# Fitting a helix to an acidic patch on a SnoaL-like protein

An acidic protein surface offers a binder charges to pair with, but those charges are already well served by water. Any side chain that approaches must repay the cost of displacing it. This problem arose on a SnoaL-like domain-containing protein from leotiomyceta, where carboxylates lay beside a small nonpolar patch, and the binder was a 70-residue miniprotein.

Target sequence, possibly one domain of the protein: MPSEQQPPTIMSTDQTPEEQKNIDICKQYMSIAYNPKENKGASSVQHLCHPDSWFWSPSTFPGCETPMDYAESHSHVMSSVPDLHILRYDQAWSKTSHVLLRYTAEGHFKGEPYQGIEPNGHHARWSAAAIFEVEEGKIRSFTKDWDQKVMQIQLGWAPVVGGSENPRWDVEALRKPEEARRKKA

Starting binder: MDYKKMTKEELEVELKEAERLLEYYQSGGDPSLSPEERKAVIRRAGNNIFRLTYYIEENLKDPNFAEKHR

Structure prediction before any mutation:
Amino acid sequence: MPSEQQPPTIMSTDQTPEEQKNIDICKQYMSIAYNPKENKGASSVQHLCHPDSWFWSPSTFPGCETPMDYAESHSHVMSSVPDLHILRYDQAWSKTSHVLLRYTAEGHFKGEPYQGIEPNGHHARWSAAAIFEVEEGKIRSFTKDWDQKVMQIQLGWAPVVGGSENPRWDVEALRKPEEARRKKA
Amino acid sequence: MDYKKMTKEELEVELKEAERLLEYYQSGGDPSLSPEERKAVIRRAGNNIFRLTYYIEENLKDPNFAEKHR
């Protein structure tokens, strides 16, 4: 297979060959969903998804029931954030058929207006955790947890609430506090 | 509906109906639907077309596929 360039992975673990294949399938799915040139909607990821696959997120993506629906949802977001992409995978690992990808995504609000808000060029960067089950080389389930408010505040889609004016929390920045503490000492 | 237990002929009938429903809703059918409801029924029809097509292909690969799952 031709190698596709993937965002760097920062922290990973030893994986069996099958576990690594499962990680790669999930990364391929995500790379399509977050790529404006490749994501033409649900059909762009169907080949990676089990026909009975399901998607769930606790409070976001209303009406998304499958990983194909999730990709469709992102094709619409890209009209407002046309450079939406995954910057890096902060964690990528698998245990047997289950895969975790914690990733940092980013983009600028410079496309179409969003719900009456004019594009302002603001940059946003946010973290999310995606958990998959892979069955016979196809995504069988996909769940996502993230603090959507972090993205919305940075893009100007939501107000700052309760002292959250610095919504950039970034797994790399969290890892580096130990280095900063040592340098001050 | 459990598509893996259906014959190819049964699946093809269901596929035609799913395709009909998709076109019906995309063209504005059932005007009582809210915009959100319309998006949901369109999405469900598209997902069903994908599932039906998948199991039709499985039946083409193995003519006894449905029998094995009943």
């Amino acid at each position: 297979m031709p190698s596709e360039q993937q965002p760097p992975t920062i922290m990973s673990t030893d994986q069996t060959p099958e576990e690594q294949k499962n990680i790669d399938i999930c990364k391929q799915y995500m790379s399509i969903a977050y790529n404006p040139k490749e994501n033409k909607g649900a059909s762009s990821v169907q080949h990676l998804c089990h026909p009975d696959s399901w998607f769930w997120s606790p409070s976001t993506f209303p009406g998304c029931e499958t990983p194909m629906d999730y990709a469709e949802s992102h094709s619409h977001v890209m009209s407002s954030v046309p450079d939406l992409h995954i910057l890096r995978y902060d964690q990528a690992w698998s245990k047997t058929s289950h895969v975790l990808l914690r990733y940092t995504a980013e983009g600028h609000f410079k496309g179409e207006p969003y719900q009456g808000i004019e594009p302002n060029g603001h940059h946003a960067r946010w973290s999310a955790a995606a958990i998959f089950e892979v069955e016979e080389g196809k995504i069988r389930s996909f769940t996502k947890d993230w603090d959507q408010k972090v993205m919305q505040i940075q893009l100007g889609w939501a107000p700052v609430v309760g002292g959250s004016e610095n919504p950039r929390w970034d797994v790399e920045a969290l890892r580096k506090p130990e280095e900063a503490r040592r340098k001050k000492a | 509906m459990d598509y893996k237990k259906m014959t190819k002929e049964e699946l093809e009938v269901e596929l035609k109906e799913a395709e009909r429903l998709l076109e019906y809703y995309q063209s504005g059918g059932d005007p009582s639907l809210s915009p959100e409801e319309r998006k949901a029924v369109i999405r469900r029809a598209g997902n069903n077309i994908f599932r039906l097509t998948y199991y039709i292909e499985e039946n083409l690969k193995d003519p006894n596929f449905a029998e094995k799952h009943r």

The binder met the site with its second helix. Its Arg43, Arg44 and Asn47 faced the target's Gly63, Glu65 and Asp69, while its Phe50, Arg51, Tyr54 and Tyr55 gathered around the target's Pro51 and Asp52. Each step mutated the current lead, the best design up to that point, and was compared with it. All structures and effects here were computed by a predictive model, and none was measured.

## Step 1: p.Arg44Ser+p.Tyr55Leu

The binder's Arg44 formed a salt bridge with the target's Glu65, and its Tyr55 lay against Pro51 and hydrogen-bonded to Asp52. The double mutant was less likely to bind, by the model, and had no reliable placement. Serine lacks the charge and leucine the hydroxyl, so either loss could have mattered.

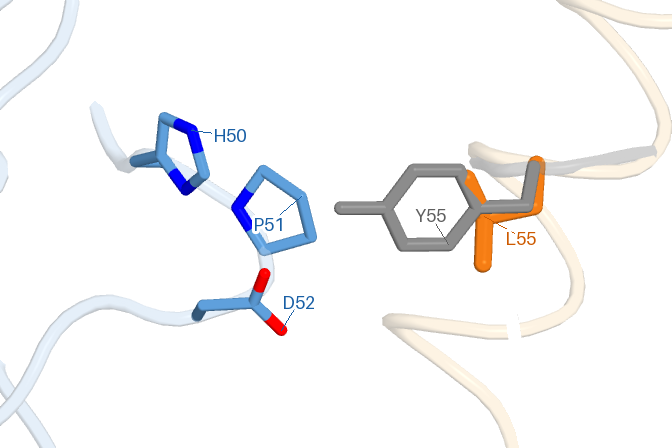
Binder p.Tyr55Leu overlaid on the earlier pose near His50, Pro51 and Asp52, with the old side chain gray, the new one orange and target residues blue. Each close-up shows one of several predicted models, with close polar atoms joined by dashes; a bond that most other predictions lack is treated as absent in the text.

## Step 2: p.Asn47Gln+p.Tyr54Glu

Asn47 donated a hydrogen bond to the target's Asp69, and Tyr54 rested on its Pro51. The model judged this variant less likely to bind and could not position it with confidence. Glutamine may have overreached, or glutamate may have been unwelcome on an acidic surface.

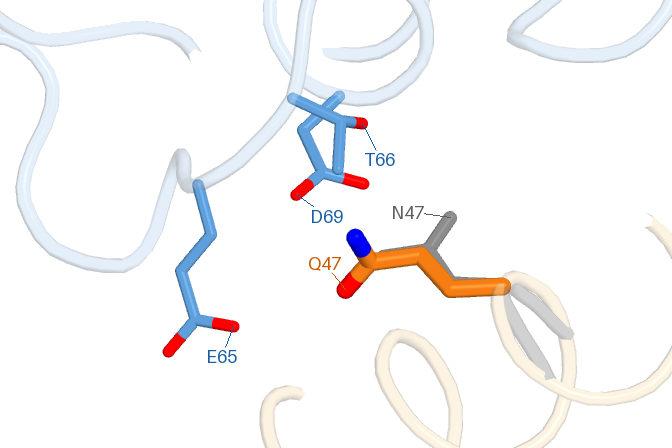
Binder p.Asn47Gln overlaid on the earlier pose beside target Glu65, Thr66 and Asp69.

## Step 3: p.Phe50Tyr

The binder's Phe50 nestled against the target's Gln46, Pro51 and Met68. With tyrosine there, predicted binding was about as likely as before. The ring kept those contacts, and its hydroxyl hydrogen-bonded to the target backbone at Gln46 and Cys49, perhaps only repaying the water it displaced. The starting design remained the current lead.

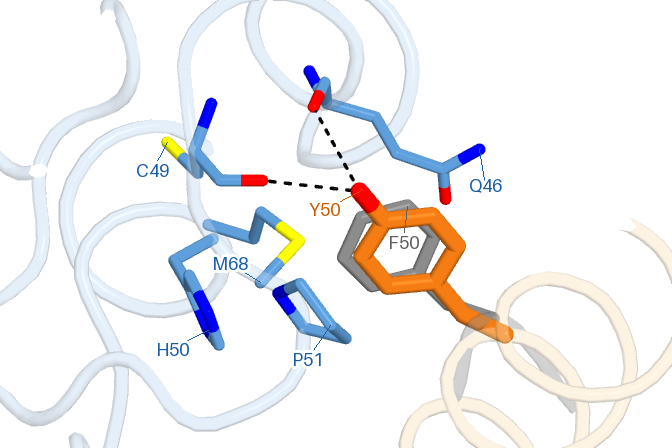
Binder p.Phe50Tyr among target Gln46, Cys49, His50, Pro51 and Met68.

## Step 4: p.Gly46Arg

The binder's Gly46 had no consistent contact with the target. Arginine made the design more likely to bind, by the model, and this variant became the current lead. Arg46 formed a salt bridge with the target's Glu72, and the binder's Arg43 moved its own salt bridge from Asp69 to Glu72. The added charge probably suited these carboxylates, and replacing glycine may also have steadied the helix.

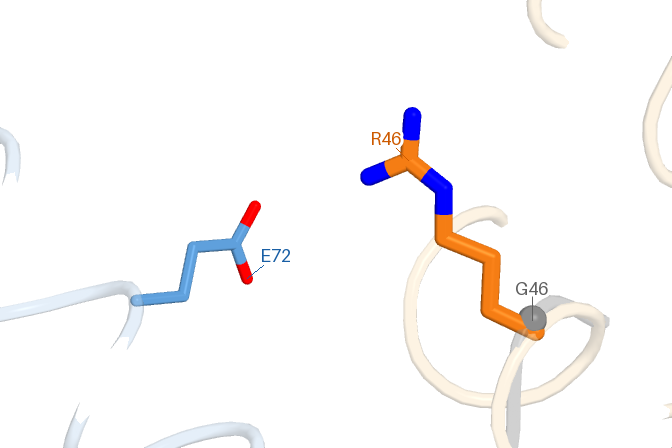
Binder p.Gly46Arg with target Glu72.

## Step 5: p.Arg43Lys

Arg43 paired with the target's Glu72, leaned on Asp69 and hydrogen-bonded to the Gly63 backbone. Lysine left the binder far less likely to bind in the prediction, with no trustworthy pose. Charge alone was evidently insufficient. Arginine's broad, flat guanidinium group may have spanned neighbours that a compact amine could not.

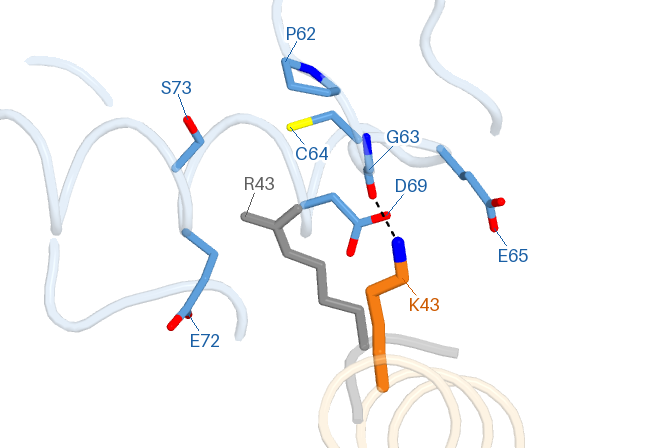
Binder p.Arg43Lys near target Gly63, Asp69 and Glu72.

## Step 6: p.Arg43Lys+p.Phe50Gln

Here lysine again replaced the arginine that contacted the target's Gly63, Asp69 and Glu72, while glutamine replaced the ring on its Gln46, Pro51 and Met68. The model found binding much less likely and settled on no clear arrangement. Since lysine alone had done the same, little could be learned about glutamine.

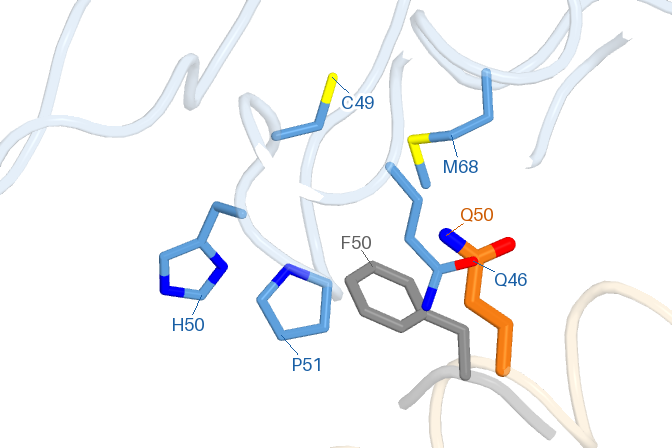
Binder p.Phe50Gln near target Gln46, Pro51 and Met68.

## Step 7: p.Arg43Tyr+p.Phe50Met

The same binder positions changed, removing the salt bridge to the target's Glu72 and the ring beside its Pro51. By the model, this pair was far less likely to bind, and its placement was uncertain. Tyrosine carries no positive charge, and methionine offers no flat face; either could have contributed.

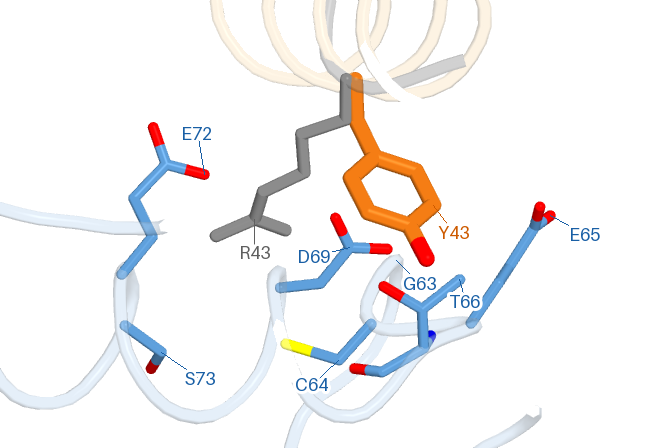
Binder p.Arg43Tyr overlaid on the earlier pose near target Gly63, Asp69 and Glu72.

## Step 8: p.Arg44Leu+p.Phe50Leu

Arg44 was the partner of the target's Glu65, and Phe50 covered the patch around its Met68. The predicted likelihood of binding fell sharply, leaving no dependable pose. Leucine cannot pair with a carboxylate and covers less surface than phenylalanine, but the two effects were not separated.

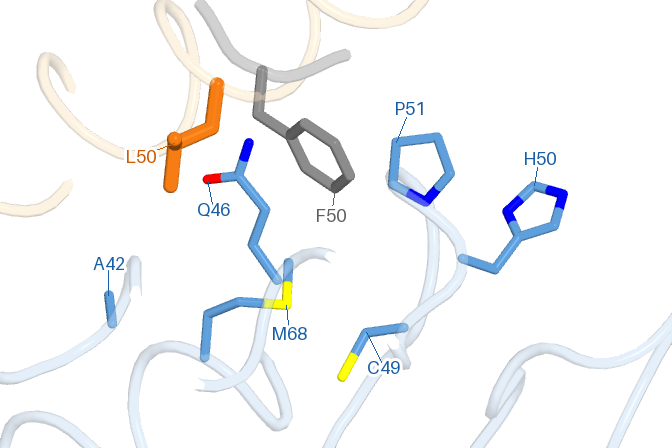
Binder p.Phe50Leu near target Gln46, Pro51 and Met68.

## Step 9: p.Arg46Ser+p.Phe50Ile

The binder's Arg46 reached the target's Glu72, while its Phe50 sat on Gln46, Pro51 and Met68. This variant came out much less likely to bind, and the model could not dock it convincingly. Serine presumably surrendered the charge gained in step 4, and branched isoleucine may have fitted the patch poorly.

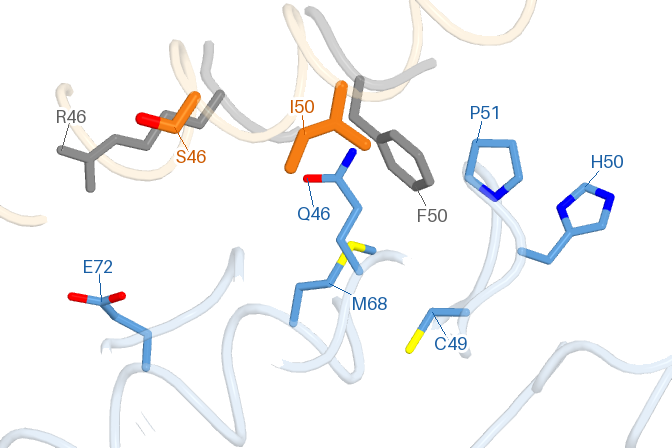
Binder p.Arg46Ser+p.Phe50Ile near target Gln46, Pro51, Met68 and Glu72.

## Step 10: p.Lys39Arg+p.Leu52Ala

Neither Lys39 nor Leu52 of the binder held a lasting target contact. Together, the mutations made binding more likely, by the model, and both were carried forward. Arg39 only grazed the target's Glu72 and His76, and Ala52 made no steady contact. Elsewhere, the binder's Asn47 gained a hydrogen bond to Thr66, and its Arg51 gained one to the Pro51 backbone. The helix may have seated better, though neither mutation could be credited alone.

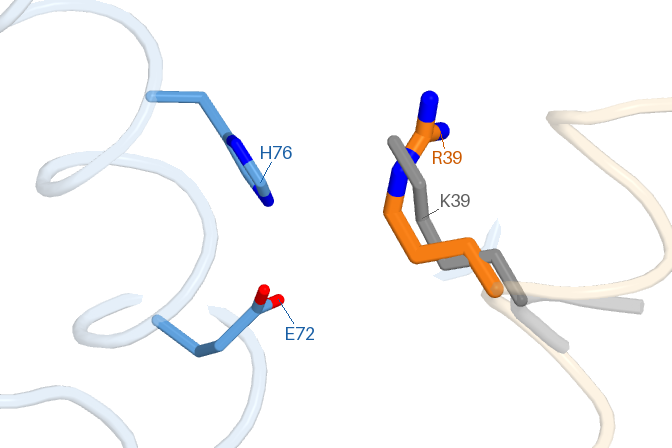
Binder p.Lys39Arg beside target Glu72 and His76.

## Step 11: p.Tyr54Met

Tyr54 touched only the target's Pro51. With methionine, the design was far less likely to bind according to the model, which gave no reliable pose. Aromatic rings stack well against proline, and a flexible chain probably could not reproduce that fit. Glutamate in step 2 had also lacked the ring.

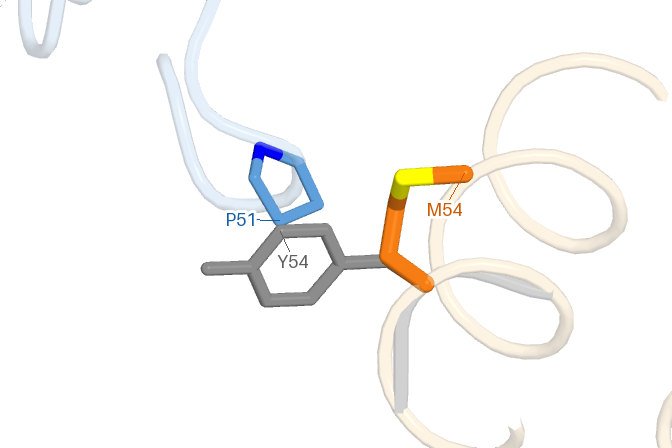
Binder p.Tyr54Met overlaid on the earlier pose beside target Pro51.

## Step 12: p.Arg39Phe+p.Arg43Leu

Arg39 brushed the target's Glu72 and His76, while Arg43 lay on Asp69 and paired with Glu72. The model rated the variant less likely to bind. It still found a pose: Phe39 contacted the target's Glu72, Ser73 and His76, Leu43 rested on Asp69 and Glu72, and the binder's Arg46 picked up a salt bridge to Glu72. Nonpolar packing apparently preserved the fit without fully compensating the carboxylates it covered.

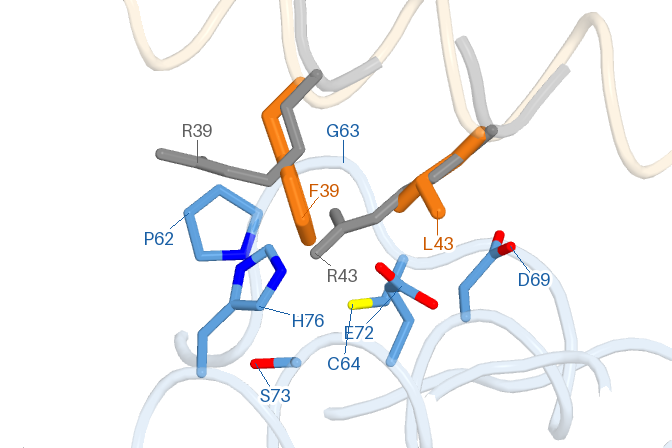
Binder p.Arg39Phe+p.Arg43Leu near target Asp69, Glu72, Ser73 and His76.

## Step 13: p.Arg43Val+p.Tyr54Glu

These mutations replaced the arginine at the target's Asp69 and Glu72 and the tyrosine on its Pro51. Binding became much less likely in the model, with no well-defined complex. Valine is short and uncharged, and glutamate has no ring to stack. Both positions had been sensitive on their own, so both may have contributed.

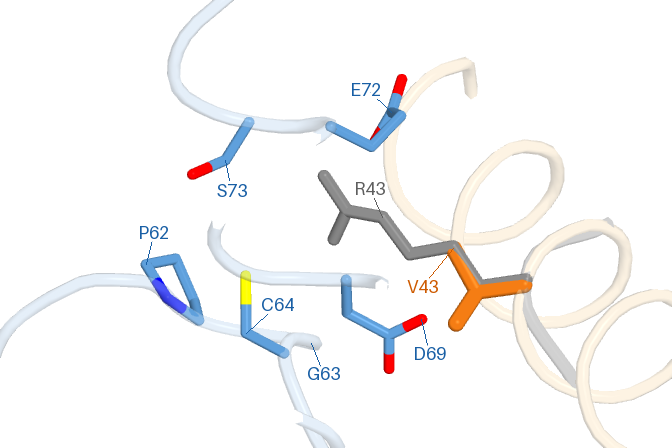
Binder p.Arg43Val overlaid on the earlier pose near target Gly63, Asp69 and Glu72.

## Step 14: p.Arg51His

The binder's Arg51 lay along the target's Pro51, hydrogen-bonded to its backbone and formed a salt bridge with Asp52. Histidine made the design far less likely to bind, by the model, and no credible pose emerged. Being shorter and mostly neutral, it probably could not make the same reach across this loop.

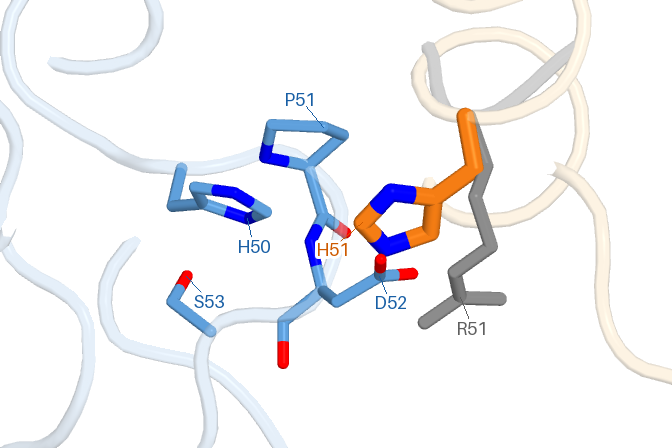
Binder p.Arg51His overlaid on the earlier pose near target His50, Pro51, Asp52 and Ser53.

## Step 15: p.Arg39Thr+p.Asn47Ala

Arg39 lightly touched the target's Glu72 and His76, and Asn47 hydrogen-bonded to Thr66 and Asp69. The prediction put this variant behind the current lead, as less likely to bind. Neither new residue held a steady contact, and the binder's Arg51 lost its backbone hydrogen bond. Its Arg43 and Arg46 gained salt bridges to Asp69 and Glu72, respectively, but these apparently did not make up for the losses.

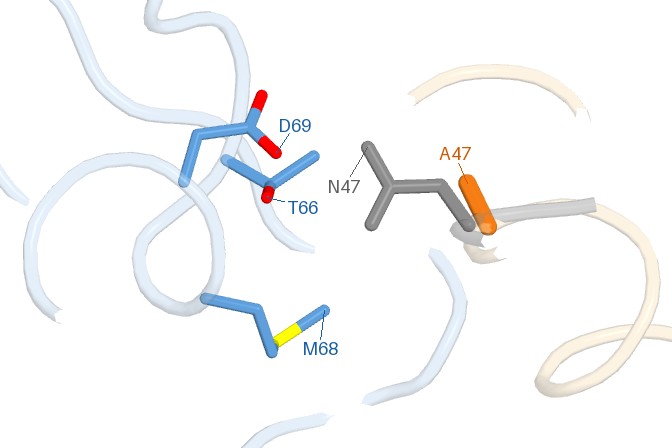
Binder p.Asn47Ala near target Thr66, Met68 and Asp69.

## Step 16: p.Phe50Thr+p.Arg51Leu

The binder's Phe50 contacted the target's Gln46, His50, Pro51 and Met68, and its Arg51 engaged Pro51 and Asp52. By the model, the variant was much less likely to bind, and its position was unresolved. Threonine offers little nonpolar surface and leucine no side-chain hydrogen bond, so the hold on Pro51 may have loosened from both sides.

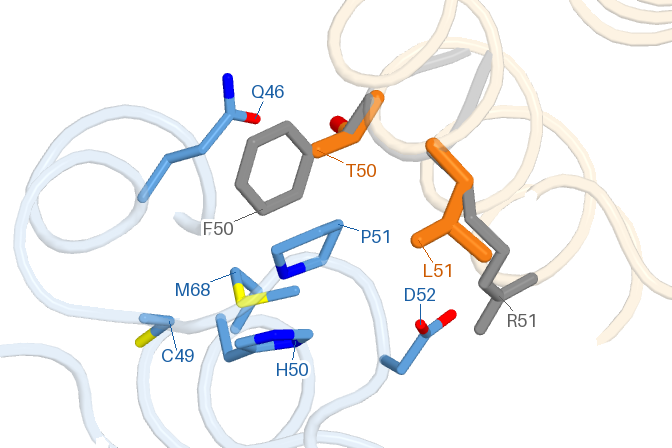
Binder p.Phe50Thr+p.Arg51Leu overlaid on the earlier pose near target Gln46, Pro51, Asp52 and Met68.

## Step 17: p.Glu19Leu+p.Ala45Pro

Glu19, in the binder's first helix, and Ala45, in its second, had no regular target contact. The model judged the variant more likely to bind, and it became the current lead. Neither new residue engaged the target, but the binder's Arg39 now packed against His76 and hydrogen-bonded to it, while its Arg51 lost the salt bridge to Asp52. These contacts did not clearly explain the gain. Proline, usually disruptive within a helix, may have shifted the backbone, or removing glutamate may have eased charge repulsion.

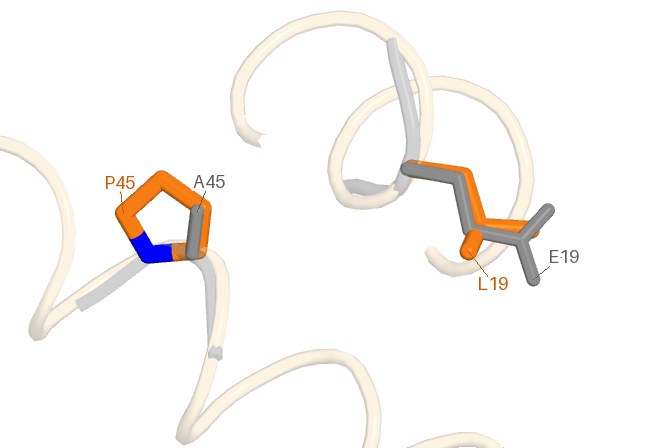
Binder p.Glu19Leu+p.Ala45Pro, with no target residue near enough to draw.

## The final design and what the target wants

The best design overall carried p.Glu19Leu+p.Lys39Arg+p.Ala45Pro+p.Gly46Arg+p.Leu52Ala. By the model, it was far more likely to bind than the start, and its interface was confidently predicted.

Final binder: MDYKKMTKEELEVELKEALRLLEYYQSGGDPSLSPEERRAVIRRPRNNIFRATYYIEENLKDPNFAEKHR

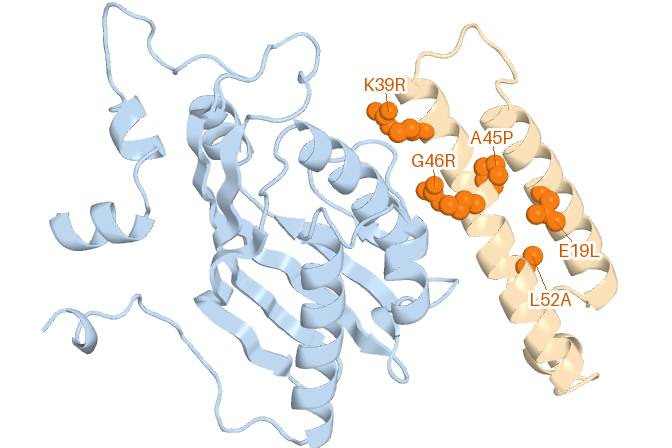
The final complex, with the target pale blue, the binder pale orange and side chains that differ from the start as orange spheres.

Along the acidic stretch, the predictions favored arginines. In the final complex, binder Arg43 paired with target Glu72, Arg46 with Asp69 and Arg44 with Glu65, while Arg39 met His76 and Asn47 linked Thr66 and Asp69. The evidence was clearest at positions 43 and 46, since positions 39, 44 and 47 changed only alongside others.

Around the target's Pro51, the predictions favored rings and a long hydrogen-bond donor: phenylalanine or tyrosine at binder position 50, arginine at 51 and tyrosine at 54. Binder Tyr55 supplied a hydrogen bond to target Asp52, though it was never tested alone.

The clearest substitutions to avoid were lysine at 43, histidine at 51 and methionine at 54. Every variant without a ring at 50 also fared much worse in the model, although each carried a second mutation. Keeping a charge or a nonpolar character appeared insufficient here unless the side chain's shape fitted too.